Varying a minibinder against a MarR family regulator

The target was a DNA-binding transcriptional regulator of the MarR family, or possibly one domain of it. Its site spanned several helices and nearby loops, with leucines and other nonpolar residues lying among polar and acidic ones. The starting design, a 94-residue minibinder, met this surface with its second and third helices.

Target sequence: MPTDADYARLLDFRVQLRRFDQWSRSAAAEHGLTHAQHQLLLAIRGHRGEDSPTIGQVADHLLVKHHTASELADRTSELGLVERVRDADDHRVVRLRLTEAGQQVITDLTAVHLDELRGLAPYLDRL

Starting binder sequence: SRRARRAERHARRLVRQAERVLARVDGEIVRQFLRLVIFSLRRAEAGQAEAAKRVLREFVRQARRMARKSEDSDERRALRRLARDMEEFLRSLE

Structure prediction before any mutation:
Amino acid sequence: MPTDADYARLLDFRVQLRRFDQWSRSAAAEHGLTHAQHQLLLAIRGHRGEDSPTIGQVADHLLVKHHTASELADRTSELGLVERVRDADDHRVVRLRLTEAGQQVITDLTAVHLDELRGLAPYLDRL
Amino acid sequence: SRRARRAERHARRLVRQAERVLARVDGEIVRQFLRLVIFSLRRAEAGQAEAAKRVLREFVRQARRMARKSEDSDERRALRRLARDMEEFLRSLE
Repeated sequence: MPTDADYARLLDFRVQLRRFDQWSRSAAAEHGLTHAQHQLLLAIRGHRGEDSPTIGQVADHLLVKHHTASELADRTSELGLVERVRDADDHRVVRLRLTEAGQQVITDLTAVHLDELRGLAPYLDRL
Repeated sequence: SRRARRAERHARRLVRQAERVLARVDGEIVRQFLRLVIFSLRRAEAGQAEAAKRVLREFVRQARRMARKSEDSDERRALRRLARDMEEFLRSLE
């Protein structure tokens, strides 16, 4: 049975998540990116594996349909931040790679996000 | 240093140039690109020219690509001029 303190802790955590998301969207905008474009760069850079992610793997990271990820990649590529690369072994597979500019943008954004994320840790520990 | 301060002043001039182009262009992608360029130039203005150098080289290439695709002659000229001036700035850092 939840206590009054349980309701308060959950509320506090949800409020801090909303504040973090709002701040994060503002940080992306200061770099000239939409929220979706920031998340795309992170999905590419944070992907685990020996190869850059396929468009399908990026779609999975972002919880969107394949065509949504493909369109986002195209728009972000028009900014010079991402490039589409055909897979060496299967030319039907398209992978996404960051350009040097894309890498620098996501590096800058990730550094400030890690600092801000430290503020969430106490709220997680209370749950 | 004197060299660092000259680079900062040069970057400031490029920021103003990019801002003037941004004020005149209407395309959403071109406007977003210009904001990225301005952000990188402001890093150079703040004394981080070496850190911004690789990014700005990529943006010189991208500005030229956008100019080739643009149907607006004023936009094309502005993007080509900005790319040329950014490239000149980059050479001055070497």

All structures and binding changes here were computed from modelled interfaces, not measured. Each variant was built on the running best, initially the starting design, and compared with it.

The first variant, Q32F, replaced a glutamine on the binder's second helix that lay against target Gly32 and Leu79 and hydrogen-bonded to target Gln37 and the Gly32 backbone. Q32F greatly weakened predicted binding. No reliable bound arrangement emerged. A phenyl ring cannot reproduce an amide's hydrogen bonds, so their loss was a likely cause, perhaps compounded by bulk.

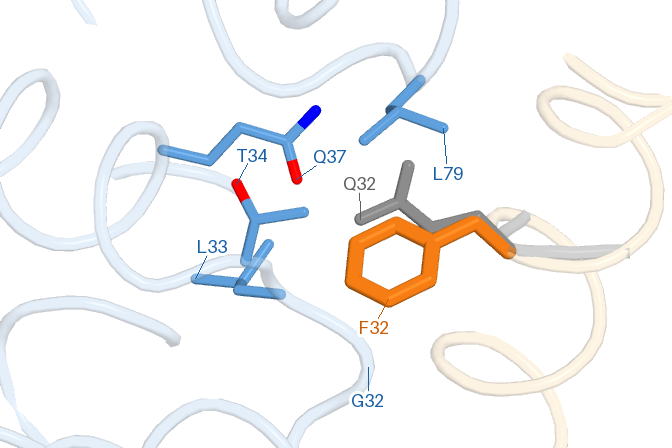
Q32F is laid onto the earlier design's pose, with the old side chain gray, the new one orange, and target Gly32, Gln37, Leu79 and their neighbours blue. Here and below, any dashes link polar atoms that lie close in one sampled model; the text counts only contacts that most of the models share.

E28D shortened a second-helix glutamate that had no lasting contact with the target. With E28D in place, modelled binding was about the same as for the running best, and the replacement was not kept. Asp28 also found no steady partner, although binder Leu36 gained contact with target Gly32. Keeping the charge at an unengaged position probably disturbed little.

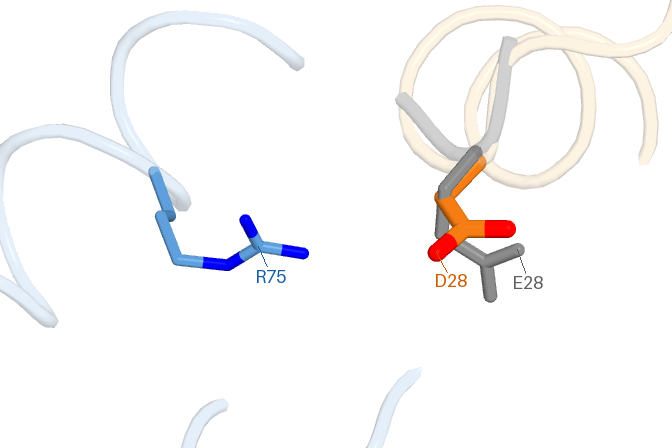
E28D is shown with target Arg75.

Q62Y altered the third helix, where Gln62 hydrogen-bonded to the backbone of target Glu78 and rested on target Leu79 and Gly80. The sequence containing Q62Y was predicted to bind far more loosely. The binder could not be placed with confidence, possibly because the tyrosine ring was too large to sit so near the target's backbone.

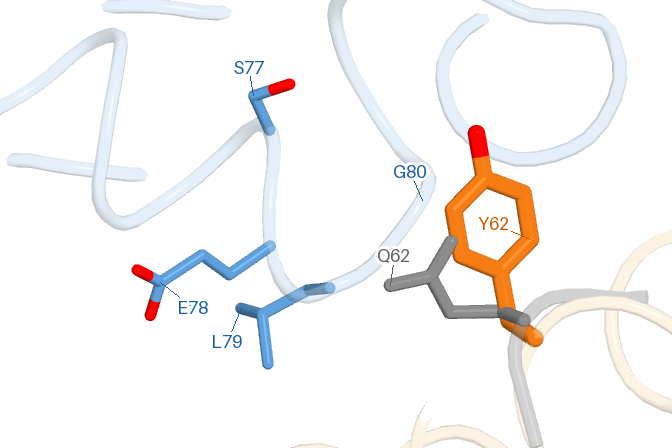
Q62Y is shown with target Ser77, Glu78, Leu79 and Gly80.

F33N exchanged a second-helix phenylalanine that leaned on target Leu79. Relative to the running best, F33N made the design a far poorer predicted binder. Its position on the target became uncertain. A small polar amide was presumably a poor substitute for a ring covering a nonpolar leucine.

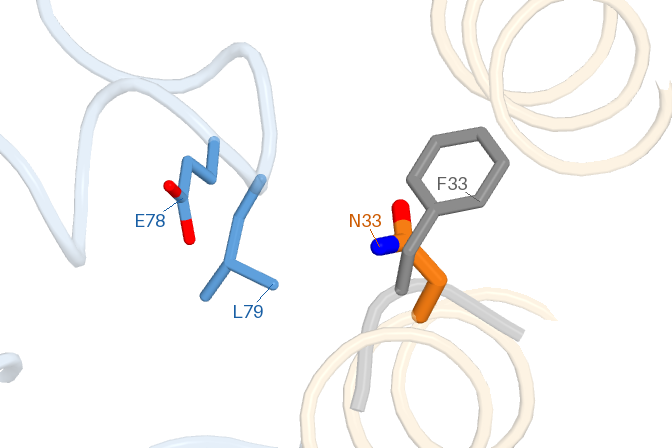
F33N is shown with target Glu78 and Leu79.

F33M put methionine in place of the same ring beside target Leu79. It weakened computed binding, though less severely than asparagine had. Met33 only grazed Leu79, and neighbouring contacts shifted: binder Leu36 traded target Leu81 for His31, while binder Arg65 gained a hydrogen bond to the backbone of target Glu78. Together, the two variants suggested that both nonpolar character and the ring's shape mattered.

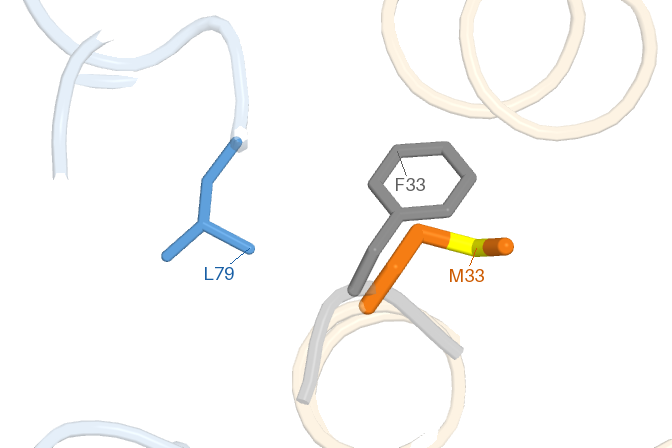
F33M is shown with target Leu79.

Q32F+Q62N changed both binder glutamines that hydrogen-bonded to the target's backbone, at Gly32 and Glu78 respectively. With this pair in place, predicted binding was much weaker than for the running best. The model settled on no dependable complex. Q32F alone had done similar harm, so little could be learned about Asn62.

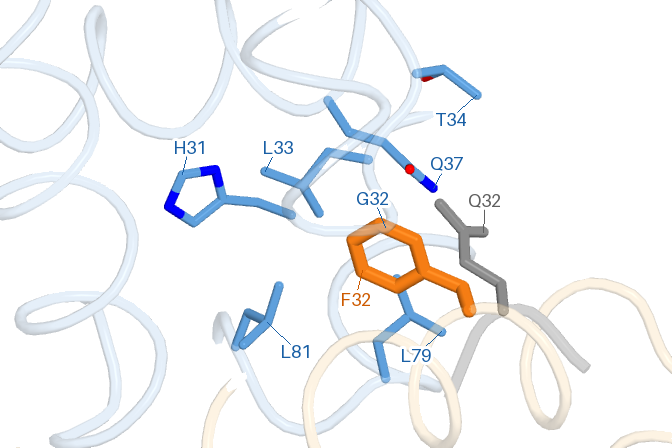
Q32F, from Q32F+Q62N, is laid onto the earlier design's pose near target Gly32, Gln37 and Leu79.

L36T+R54Y replaced second-helix Leu36, which nestled against target Leu79 and Leu81, and third-helix Arg54, which formed a salt bridge with target Glu100. The resulting sequence was expected to bind much more loosely. There was no trustworthy arrangement to inspect. Reduced nonpolar packing, the missing charge pair or both could have been responsible.

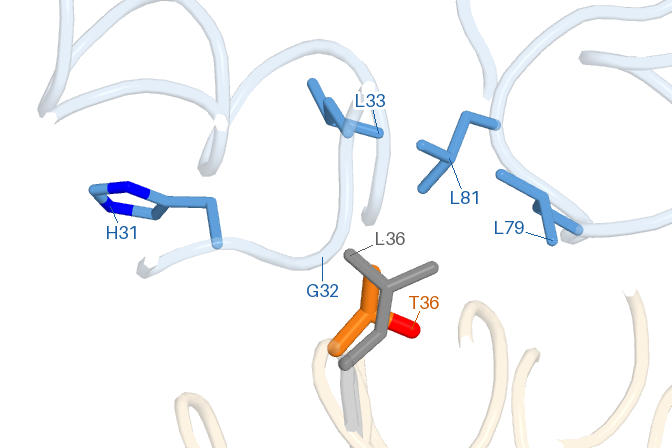
L36T, from L36T+R54Y, is shown with target His31, Leu79 and Leu81.

L36Y changed only the binder leucine touching target Leu79 and Leu81. In the prediction, it made the design a far poorer binder than the running best. The bound position was again unresolved. Tyrosine is larger than leucine and carries a hydroxyl, and this nonpolar spot may have had trouble accepting either feature.

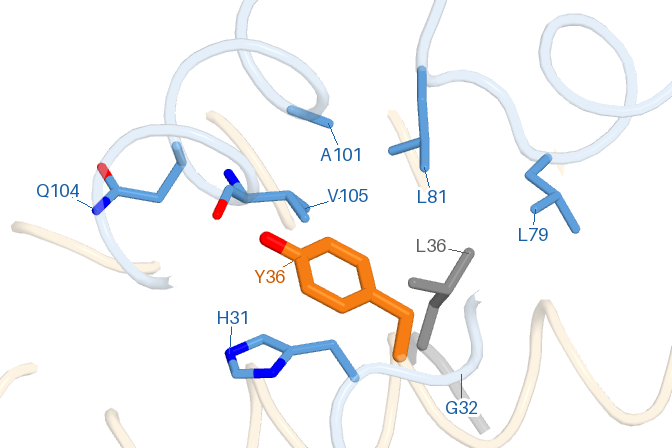
L36Y is shown with target His31, Leu79, Leu81 and Val105.

Q62A trimmed away the binder amide that bonded to the backbone of target Glu78. It had essentially no effect on predicted binding and was not carried forward. Ala62 only brushed target Glu78, Leu79 and Gly80, while binder Ile29 and Met66 came into contact with Leu79. The hydrogen bond appeared dispensable, perhaps because this new packing compensated.

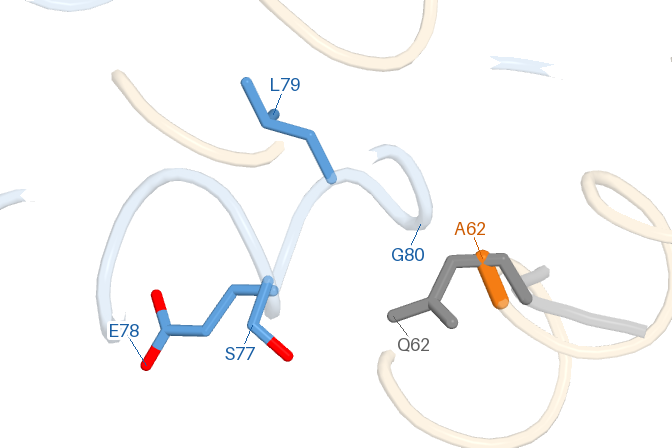
Q62A is shown with target Glu78, Leu79 and Gly80.

F33R+L36F replaced two second-helix residues covering target Leu79, with Leu36 also reaching target Leu81. With both replacements in place, modelled binding was far weaker than for the running best, still the starting design. No convincing complex formed. A charge beside the leucines and a bulkier ring were both plausible liabilities, but their effects could not be separated.

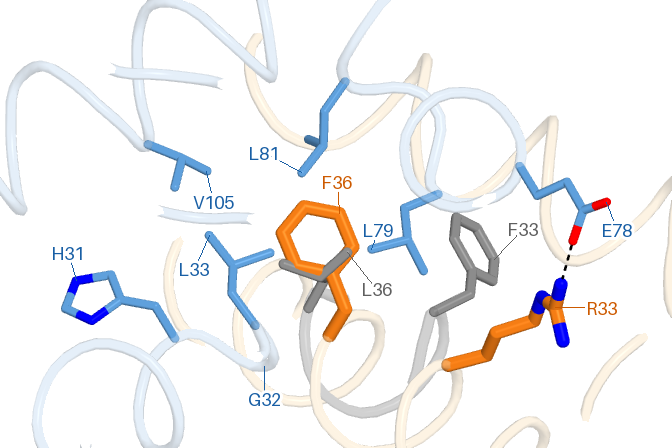
F33R+L36F is shown with target His31, Glu78, Leu79 and Leu81.

Q62V put valine where the binder's glutamine met target Glu78, Leu79 and Gly80. The sequence containing Q62V was predicted to bind more tightly and became the running best. Val62 sat against Leu79 and binder Arg65 took up a hydrogen bond to the Glu78 backbone, while binder Glu58 lost its packing against target Thr99. Valine probably supplied nonpolar contact that alanine lacked, without the bulk of tyrosine.

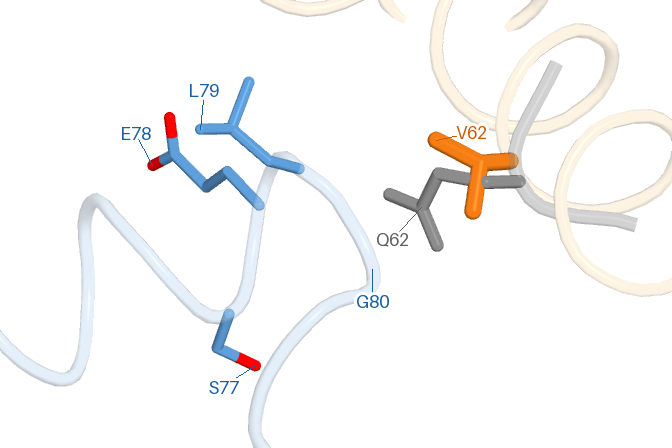
Q62V is shown with target Glu78, Leu79 and Gly80.

F39S+A52Y exchanged second-helix Phe39, which lay on target His31, and third-helix Ala52, which had no consistent target contact. The pair made the design a better predicted binder and joined Q62V in the running best. Ser39 kept contact with His31 and hydrogen-bonded to the backbone of target Glu30. Tyr52 lay across target Gln104 and Asp108, hydrogen-bonding to the latter. Meanwhile, binder Arg43 gave up its salt bridge with Asp108 to pack against and hydrogen-bond with His31. This rearranged polar network may have explained the gain, though neither replacement was tested alone.

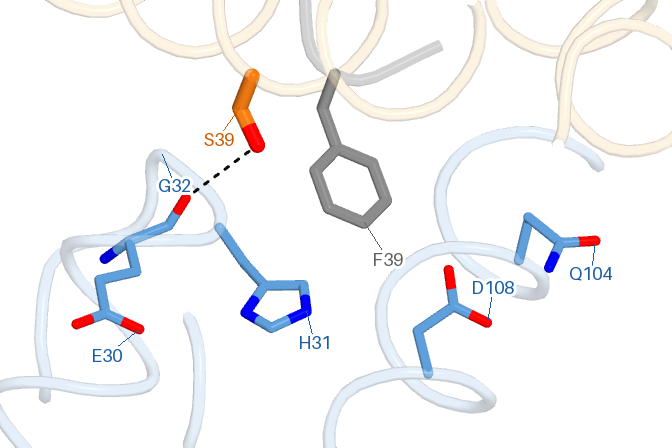
F39S, from F39S+A52Y, is shown with target Glu30, His31, Gln104 and Asp108.

R24Q removed a charge from the binder's first helix, where Arg24 made no regular contact with the target. It left computed binding about the same and was not retained. Gln24 was equally unengaged, as might be expected away from the interface.

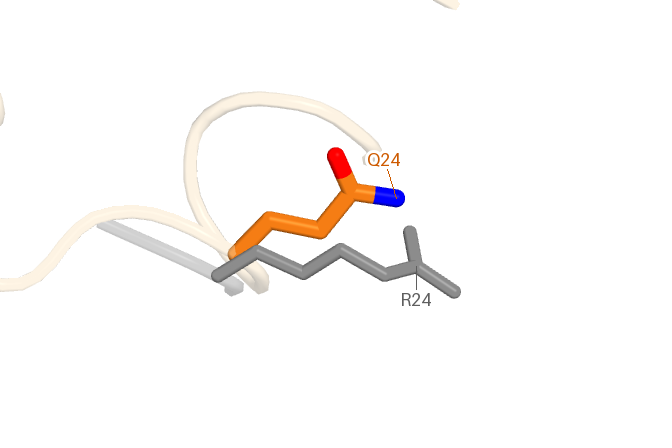
R24Q is shown with no target residue near enough to draw.

V55P replaced a third-helix valine resting on target Ala101 and Gln104. With V55P in place, predicted binding was stronger than for the running best, and the replacement was kept. Pro55 touched the same two residues, binder Arg54 gained packing against target Glu100, and binder Leu36 lost contact with target Gly32 and Leu79. Proline usually disrupts helices, and these contacts did not clearly explain the gain. A small change in helix geometry was one possibility.

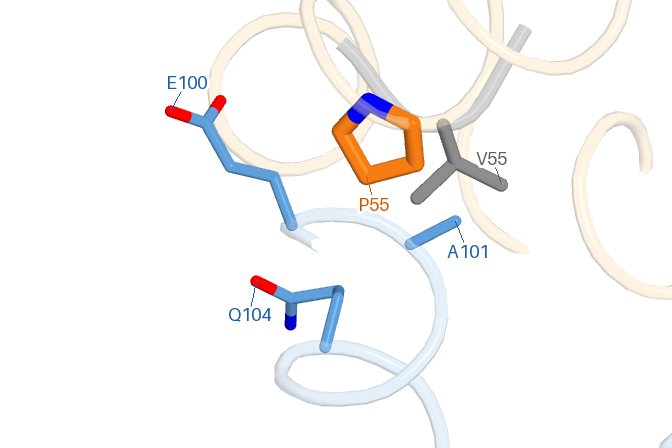
V55P is shown with target Glu100, Ala101 and Gln104.

R43K+E58W altered binder Arg43, then hydrogen-bonded to target His31, and binder Glu58, which only skimmed target Gly80 and Thr99 through Ala101. This sequence bound far more loosely in the model and was set aside. Lys43 left His31 for a salt bridge with target Asp108, and Trp58 lay against Thr99 and Ala101. These reasonable-looking contacts did not explain the drop, though losing the His31 bond or accommodating tryptophan may have been costly.

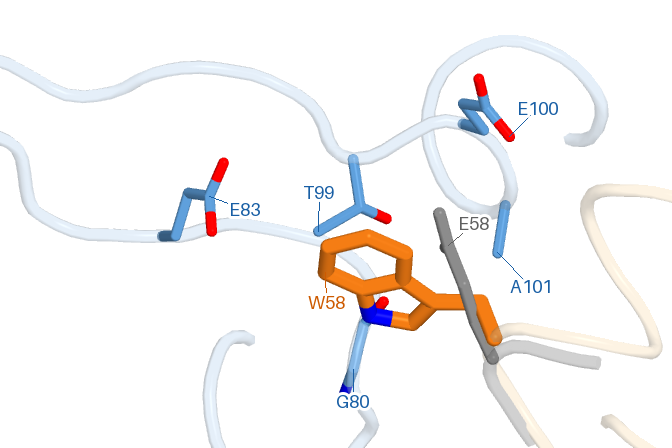
E58W, from R43K+E58W, is shown with target Gly80, Thr99, Glu100 and Ala101.

A51K lengthened a third-helix residue that scarcely reached target Gln104. Relative to the running best, A51K gave a roughly equivalent predicted binder and was not adopted. Lys51 lay along Gln104 and formed a salt bridge with target Asp108. The cost of ordering and partly dehydrating a flexible lysine may have cancelled the benefit.

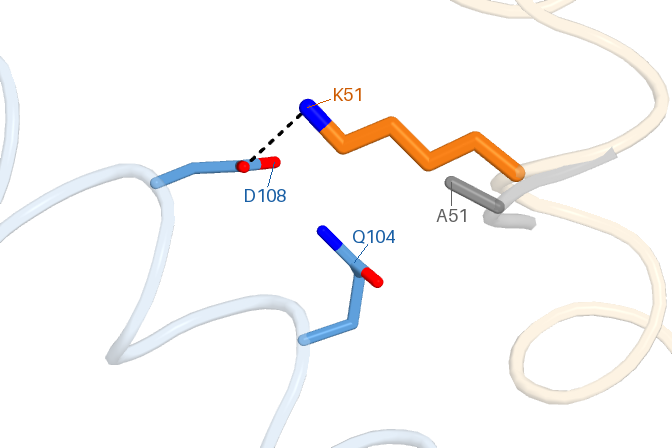
A51K is shown with target Gln104 and Asp108.

The best design overall carried F39S+A52Y+V55P+Q62V. It had a confidently modelled interface and was predicted to bind far better than the starting design.

Final binder sequence: SRRARRAERHARRLVRQAERVLARVDGEIVRQFLRLVISSLRRAEAGQAEAYKRPLREFVRVARRMARKSEDSDERRALRRLARDMEEFLRSLE

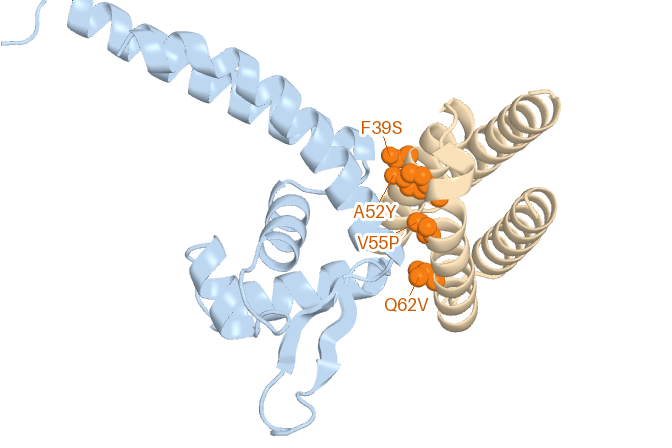
The final complex is shown with the target pale blue, the binder pale orange and the side chains of F39S+A52Y+V55P+Q62V as orange spheres.

Against this target, the predictions favored closely fitted nonpolar side chains over the leucine patch: binder Ile29 and Val62 on target Leu79, and binder Leu36 and Phe59 on target Leu81. They also favored keeping binder Phe33, although it was not among the final steady contacts. Binder position 62 did best with compact valine, and at position 55 proline outperformed valine against target Ala101 and Gln104.

Around that patch, the predictions favored polar partners. Binder Gln32 bonded to target Gly32 and Gln37, binder Arg43 to target His31, and binder Arg65 to the backbone of target Glu78, while binder Arg54 paired with target Glu100. Binder Ser39 and Tyr52, supported only as a pair, offered hydrogen bonds to the target's Glu30 backbone and Asp108.

The predictions argued against phenylalanine at binder position 32, tyrosine at 36 or 62, asparagine or methionine at 33, and Lys43 combined with Trp58. Replacements at the unengaged positions 24 and 28 brought no computed gain, and neither did an extra salt bridge from position 51.